A tryptophan set in a run of glycine and serines is the most distinctive residue of the site considered here, on an imm11 family protein from Paenibacillus. To one side lies a short helix bearing phenylalanine and glutamate, and to the other a pair of strands joined by a leucine-rich loop. The binder is a helical minibinder of 65 residues. All structures are predicted, and all verdicts on binding are computed from their interfaces rather than measured.

The target sequence is: MVWELESNTEGFQTFQLVEFEESSIVFAEMFNGVELISDHKWNPVYVEVADEGMESDYPHFWGSSGVPIVSENAKIILEDVLGNEVEFLPIMLGEKIYYAIHIIKHLDAVDRTKTEFRQLPSGLIVGFKKLHFIQNVIENHNIFKVYLNNNLYGTSIFVSDVLKEIVIKHQLKGFKFKQFS

The starting design is: FPVDLRELSDEDRLVYLKYLVEQNLELAYFAMKEFKKMVKEGIIKSPELIKYIEKVEQMFKEMFN

A model of the two together, with the target as the first chain:
Amino acid sequence: MVWELESNTEGFQTFQLVEFEESSIVFAEMFNGVELISDHKWNPVYVEVADEGMESDYPHFWGSSGVPIVSENAKIILEDVLGNEVEFLPIMLGEKIYYAIHIIKHLDAVDRTKTEFRQLPSGLIVGFKKLHFIQNVIENHNIFKVYLNNNLYGTSIFVSDVLKEIVIKHQLKGFKFKQFS
Amino acid sequence: FPVDLRELSDEDRLVYLKYLVEQNLELAYFAMKEFKKMVKEGIIKSPELIKYIEKVEQMFKEMFN
Repeated sequence: MVWELESNTEGFQTFQLVEFEESSIVFAEMFNGVELISDHKWNPVYVEVADEGMESDYPHFWGSSGVPIVSENAKIILEDVLGNEVEFLPIMLGEKIYYAIHIIKHLDAVDRTKTEFRQLPSGLIVGFKKLHFIQNVIENHNIFKVYLNNNLYGTSIFVSDVLKEIVIKHQLKGFKFKQFS
Repeated sequence: FPVDLRELSDEDRLVYLKYLVEQNLELAYFAMKEFKKMVKEGIIKSPELIKYIEKVEQMFKEMFN
């Protein structure tokens, strides 16, 4: 079974880029490719607390939907199961290190015959009402994004039961797993 | 964005912004900012959309206090 991954904001601190207004879109676009970001020079990126709260292993990252930020503890626990489907890029909250996750697996996985789409008045498709996947495309993947038509639907992150079970087993805080509707 | 905001009609823009406010506040914020620029550029002329853009801007100002 596959779940949509979301950050649980209730009671938890949330993050934004220090230069939120200027940088958030460009930062998110950097993570929309399949090329390894680590093949280029990575300079430290700084975040700040947007909403105060308890420390999260997966703090919500304002302005860059589709780029998970995880604690150092969560990175250590998850890196083996995520394997080569992601890369981790260090980011800083002051002196404290977190990791932004670049999800490399982008799948043409949407079953267009079963999926109900969200359409604008003109008929343009902008999202999903009821999402269905092609099962043999998504099997054996633990984290991925999907295409909507020929464009990446970069704000939704999908994860396996294997990933969900590891998060629960190790009691990582701040993760939420949403069933499709 | 899965569509080019500058290529939409004002009717599509209004419906899309309302949808984003309900479903994805981060995209709603950045769509609102882009639409404000388009109002200044004269691309968006619909009074209803302009009023809604201002309502969304006010909502985010209250949220970030």

The binder's N-terminal loop and first helix initially lie against the target's Arg118 to Val126. Its second helix reaches the target's Trp62 loop and the helix carrying Phe20. Each round mutates the best design so far and is judged against it.

The first round puts leucine in place of Val15, a first-helix residue resting on the target's Pro121. The predicted effect is negative. Leucine still meets Pro121, but the binder's N-terminal loop loses contact with the target's Val126 and Leu120. The longer side chain may disturb how this end of the binder sits, and valine stays.

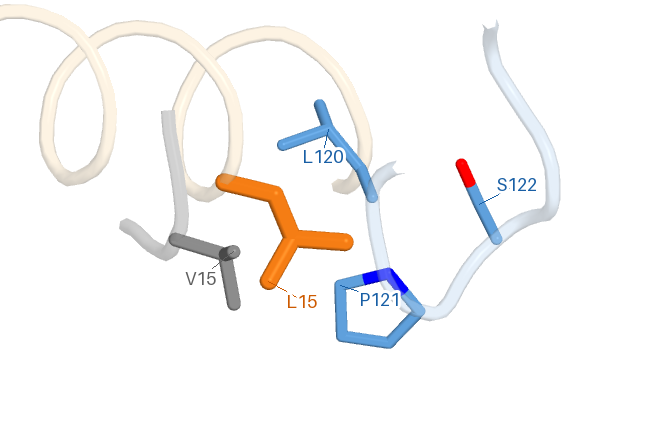
Leucine in place of Val15 near the target's Leu120, Pro121 and Ser122, with the old side chain gray, the new one orange and target residues blue. Only one of the repeated predictions is pictured each time, with dashes for its possible hydrogen bonds; the description keeps to bonds found in a majority of the models.

Round two combines phenylalanine in place of Pro2, aspartate in place of Gln23 and isoleucine in place of Glu26. Pro2 touches the target's Val126, Gln23 has no steady partner, and Glu26, on the second helix, hydrogen-bonds to the target's His60 and lies along the Trp62 loop. Together they have a positive predicted effect and are carried forward. Phe2 spreads across the target's Val126, Leu148, Asn151, Leu152 and Tyr153, Asp23 forms a salt bridge with Arg118, and Ile26 packs against Trp62, Ser64 and Ser65. Added burial and charge pairing are both plausible causes, but no single mutation can be credited.

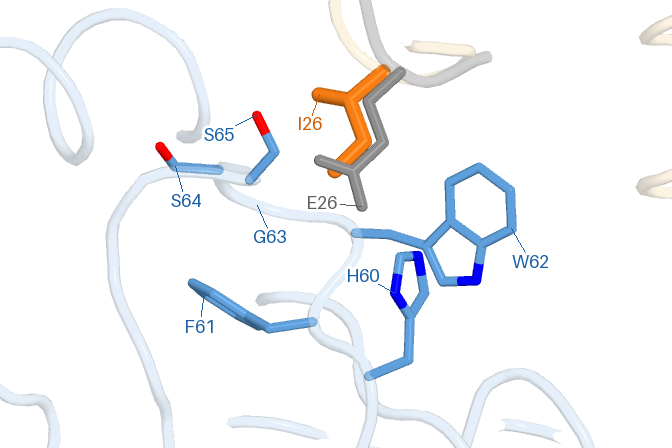
Isoleucine in place of Glu26, beside the target's loop from His60 to Ser65.

Round three tries methionine in place of Glu11, phenylalanine in place of Asp23 and aspartate in place of Tyr29. Glu11 touches the target's Pro121, Asp23 pairs with Arg118, and Tyr29 lies against Phe20 and Glu21, hydrogen-bonding to the latter. The predicted effect is strongly negative, and the set is dropped. The binder cannot be placed reliably, so its new contacts are unknown. Losing both a salt bridge and an aromatic contact could account for this.

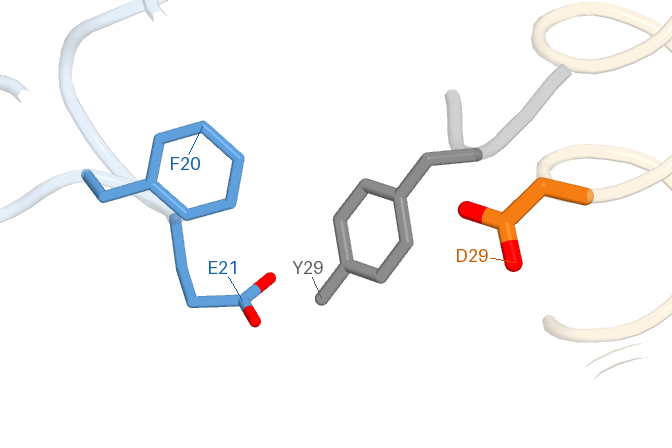
Aspartate in place of Tyr29 near the target's Phe20 and Glu21, with the variant laid onto the earlier pose.

In round four, phenylalanine stands in place of Leu8, valine in place of Leu25 and phenylalanine in place of Tyr29. The leucines touch the target's Leu120 and Trp62 respectively, while the tyrosine holds Phe20 and Glu21. A large negative effect is predicted, and none is kept. The binder shifts: Phe8 adds the target's Leu124, but Val25 and Phe29 have no steady partners and Phe2 loses much of its patch. The missing tyrosine hydroxyl is one suspect among the three changes.

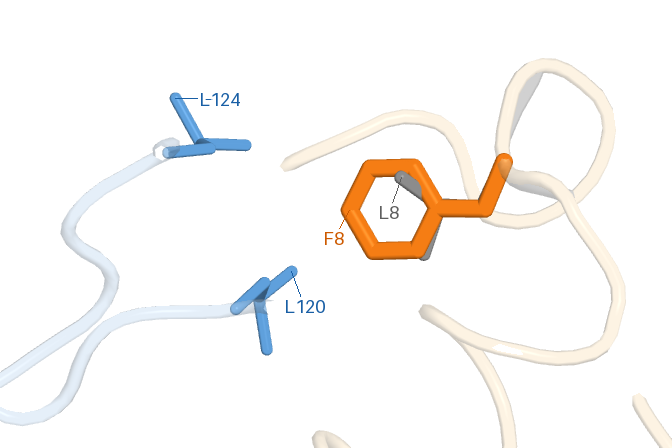
Phenylalanine in place of Leu8 near the target's Leu120 and Leu124, with the old binder laid onto the new pose.

Round five places glutamate in place of Leu27, which sits on the second helix against the target's Thr155. Here the predicted effect is positive, and Glu27 joins the best design so far. The contact with Thr155 persists and no new one appears, so the contacts do not explain the gain. A polar side chain may simply suit surroundings rich in serine and threonine.

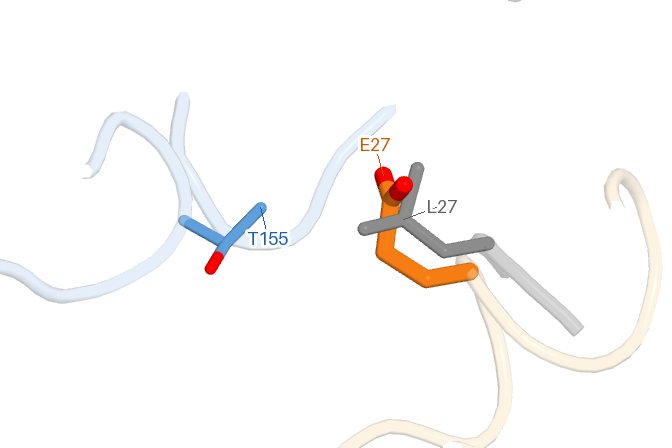
Glutamate in place of Leu27, next to the target's Thr155.

Round six tests aspartate in place of Glu22, a first-helix residue that also forms a salt bridge with the target's Arg118. The predicted effect is neutral, and glutamate is retained. The shorter acid makes no steady contact, which suggests that this bridge is dispensable, perhaps because the binder's Asp23 already engages the arginine.

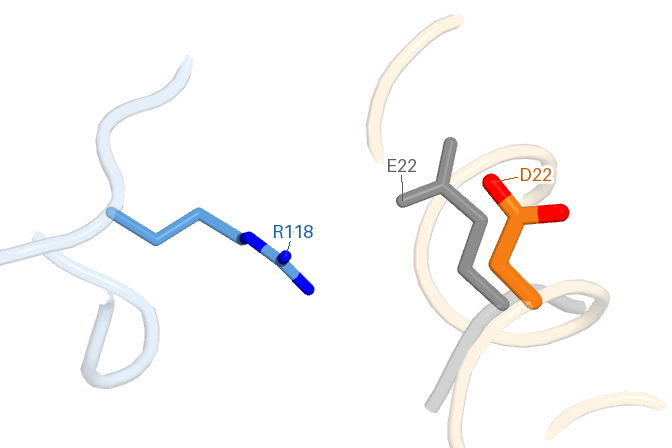
Aspartate in place of Glu22, near the target's Arg118.

Round seven introduces asparagine in place of Val15, lysine in place of Glu27 and leucine in place of Phe30. The original residues touch, in turn, the target's Leu120 and Pro121, its Thr155, and its Phe20, Ser24 and Ile25. The combination has a strongly negative predicted effect and is discarded. No dependable arrangement of the complex emerges. Weakened hydrophobic packing on both helices and a reversed charge could each contribute.

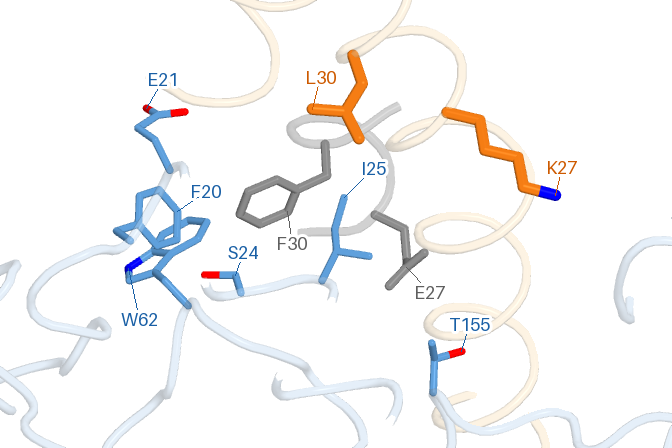
Leucine in place of Phe30 and lysine in place of Glu27, laid onto the earlier pose near the target's Phe20, Ile25, Trp62 and Thr155.

Round eight puts proline in place of Phe2, glutamate in place of Asp23 and glutamate in place of Ile26. These positions cover the target's patch around Leu148, its Arg118 and its Trp62 loop. The predicted effect proves negative, leaving the best design so far unchanged. Pro2 retains only Val126 and a backbone hydrogen bond to Asn151, Glu23 finds no steady partner, and Glu26 regains His60. This near reversal of round two supports that set as a whole without separating its members.

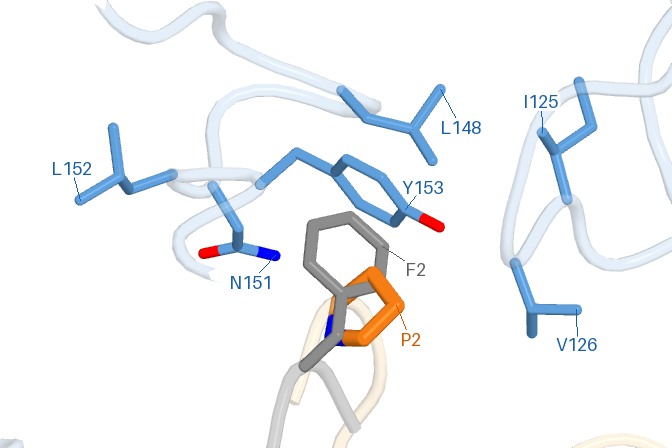
Proline in place of Phe2, among the target's Val126, Leu148, Asn151, Leu152 and Tyr153.

Round nine has phenylalanine in place of Glu27, the neighbour of the target's Thr155. Its predicted effect is large and negative, so glutamate remains. The ring touches Thr155, but the binder's Ile26 slips away from the target's Ser64 and Ser65. Since leucine also fares worse than glutamate, this polar corner probably accommodates hydrophobic bulk poorly.

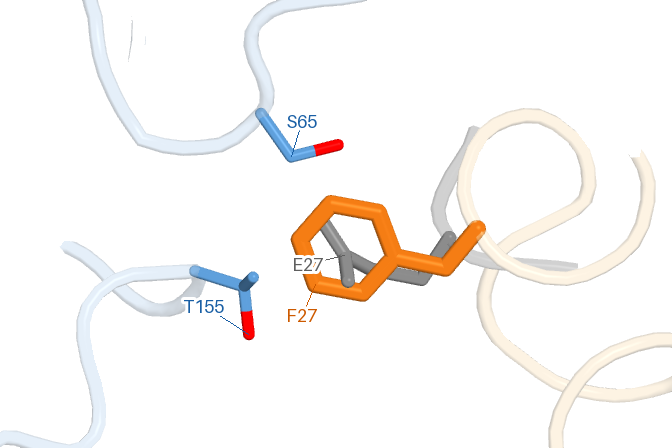
Phenylalanine in place of Glu27, with the target's Ser65 and Thr155.

Round ten sets glutamate in place of Phe1, the terminal residue, which has no steady target contact at this stage. The predicted effect is strongly negative, and phenylalanine is kept. Glu1 has no partner either, yet the binder moves, Phe2 leaves the target's Leu152, and Tyr29 loses its hydrogen bond to the target's Glu21. Direct contacts at position 1 offer no explanation, though the ring may help to position the N-terminal loop.

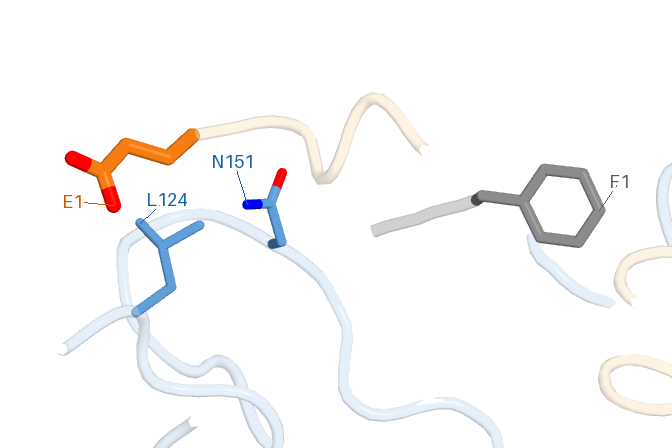
Glutamate in place of Phe1 near the target's Leu124 and Asn151, with the old binder laid onto the new pose.

Round eleven examines tryptophan in place of Phe30, which rests on the target's Phe20, Ser24 and Ile25. No appreciable effect is predicted, and Phe30 stays. Tryptophan keeps Phe20 and Ser24, trades Ile25 for Glu21, and hydrogen-bonds to the backbone of Trp62, while the binder's Tyr29 loses its packing against Glu21. Gains and losses appear to cancel, leaving room for either ring.

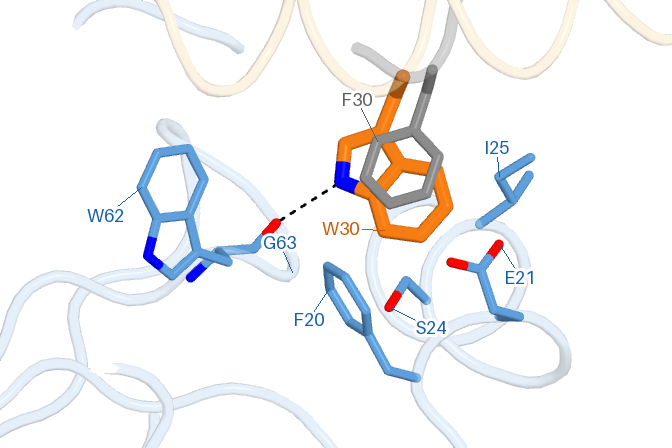
Tryptophan in place of Phe30, with the target's Phe20, Glu21, Ser24, Ile25, Trp62 and Gly63.

Round twelve returns to aspartate in place of Tyr29, now alone, at the position that holds the target's Phe20 and Glu21. The mutation is strongly negative in its predicted effect and is rejected. Asp29 makes no steady contact, the binder shifts, and distant Phe2 loses the target's Val126, Leu148 and Asn151. A short acid cannot replace the ring and may repel Glu21. This mutation could by itself account for much of the loss in round three.

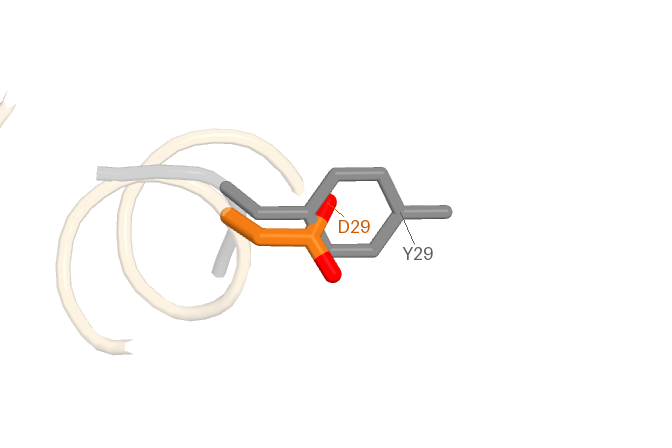
Aspartate in place of Tyr29, with the old binder laid onto the new pose and no target residue close enough to draw.

Round thirteen puts leucine in place of Asp12, a first-helix residue that touches the target's Leu120 and hydrogen-bonds to both the side chain and backbone of Ser122. The predicted effect is sharply negative, and aspartate is retained. The binder settles in a different orientation, with Leu12 only grazing the target's Ser122 and Leu124. Leucine's side chain cannot accept hydrogen bonds, so the aspartate probably fixes the helix against this loop.

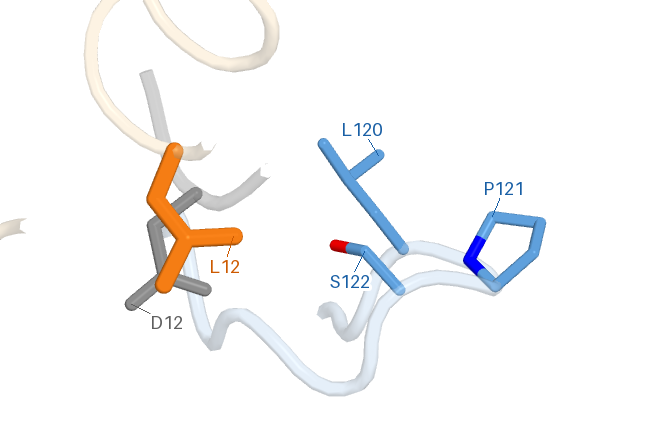
Leucine in place of Asp12, beside the target's Leu120, Pro121 and Ser122.

Round fourteen tries aspartate in place of Ile26, which lies against the target's Trp62, Ser64 and Ser65. The predicted effect is negligible, and isoleucine continues. Asp26 still touches Trp62 and hydrogen-bonds to His60, Ser65 and the loop backbone. These bonds may just repay the cost of stripping water from a charged group, making polar and nonpolar solutions comparable here.

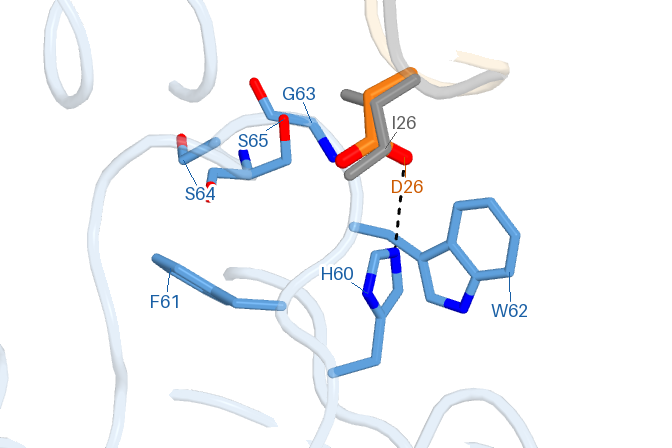
Aspartate in place of Ile26, along the target's loop from His60 to Ser65.

Round fifteen brings methionine in place of Phe2, which covers the target's Val126, Leu148, Asn151, Leu152 and Tyr153. A positive effect is predicted, and Met2 enters the best design so far. Methionine touches the same residues, while the binder's Asn24 exchanges a hydrogen bond to the target's Ser65 for bonds to Tyr153 and Thr155. A flexible side chain may fill the patch while letting the binder settle more closely against Tyr153.

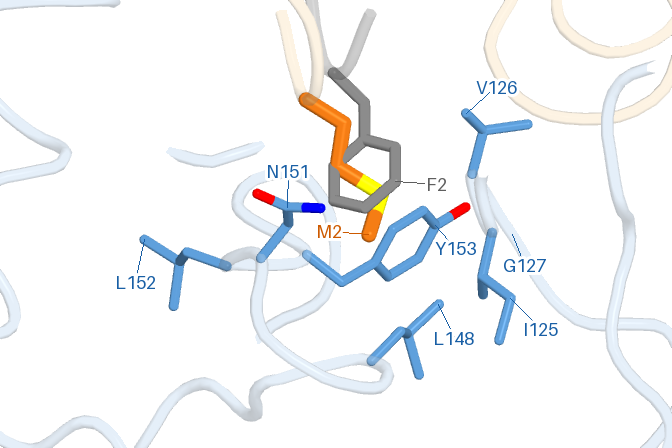
Methionine in place of Phe2, among the target's Val126, Leu148, Asn151, Leu152 and Tyr153.

Round sixteen tests tryptophan in place of Tyr29, the partner of the target's Phe20 and Glu21. The predicted effect is negative by a wide margin, and tyrosine stays. Tryptophan touches both residues but lacks the hydrogen bond to Glu21, and the binder's Asn24 swings back from the target's Tyr153 and Thr155 to Ser65. Taken with the aspartate and phenylalanine variants, this suggests that both ring and hydroxyl matter.

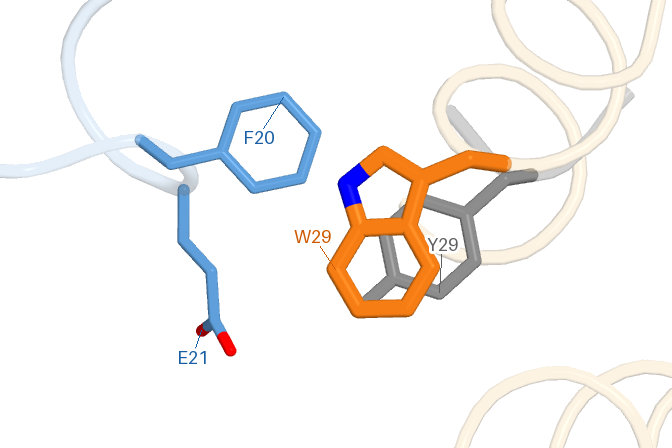
Tryptophan in place of Tyr29, with the target's Phe20 and Glu21.

Round seventeen combines glutamine in place of Glu11, valine in place of Ile26 and glutamine in place of Glu27. Glu11 touches the target's Pro121, Ile26 meets Trp62 and Ser64, and Glu27 now hydrogen-bonds to Ser65 as well as touching Thr155. Though the mutations are chemically modest, their predicted effect is strongly negative, and they are dropped. The binder's position becomes too uncertain to assign contacts. Weaker bonding to Ser65 is a possible cause, but is not isolated.

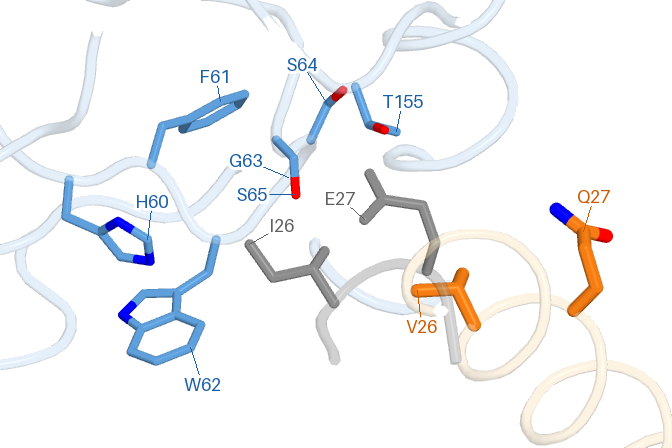
Valine in place of Ile26 and glutamine in place of Glu27, laid onto the earlier pose near the target's His60 to Ser65 and Thr155.

The best design overall is that of round fifteen, which differs from the start by Met2, Asp23, Ile26 and Glu27. Its interface is modelled with confidence, and its predicted binding is far better than that of the starting design.

Its sequence is: FMVDLRELSDEDRLVYLKYLVEDNLIEAYFAMKEFKKMVKEGIIKSPELIKYIEKVEQMFKEMFN

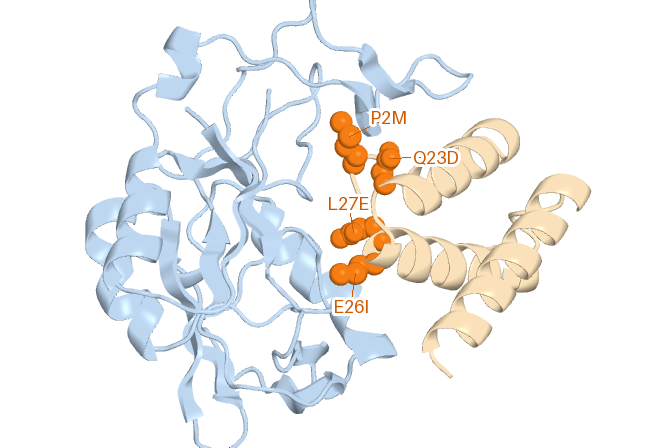
The whole final complex, with the target pale blue, the binder pale orange and side chains that differ from the start shown as orange spheres.

The predictions favor a binder anchored across the whole site. At one end, they favor a sizeable hydrophobic residue at position 2, methionine over phenylalanine, on the target's patch from Val126 to Tyr153. Beside it they favor keeping Phe1, which touches the target's Ile25 in the final model. Along the first helix, Asp12 supplies hydrogen bonds to the target's Ser122, and compact Val15 joins Tyr16 and Tyr19 around the target's Leu120. Asp23 pairs with the target's Arg118, although its benefit is never tested alone.

On the second helix, the predictions favor glutamate at position 27, near the target's Ser65 and Thr155, and tyrosine at 29, against Phe20 and Glu21. There is more freedom at position 22 (glutamate or aspartate), 26 (isoleucine or aspartate) and 30 (phenylalanine or tryptophan). They disfavor an acid at position 1, leucine at 12 or 15, hydrophobic bulk at 27, and every tested replacement of Tyr29.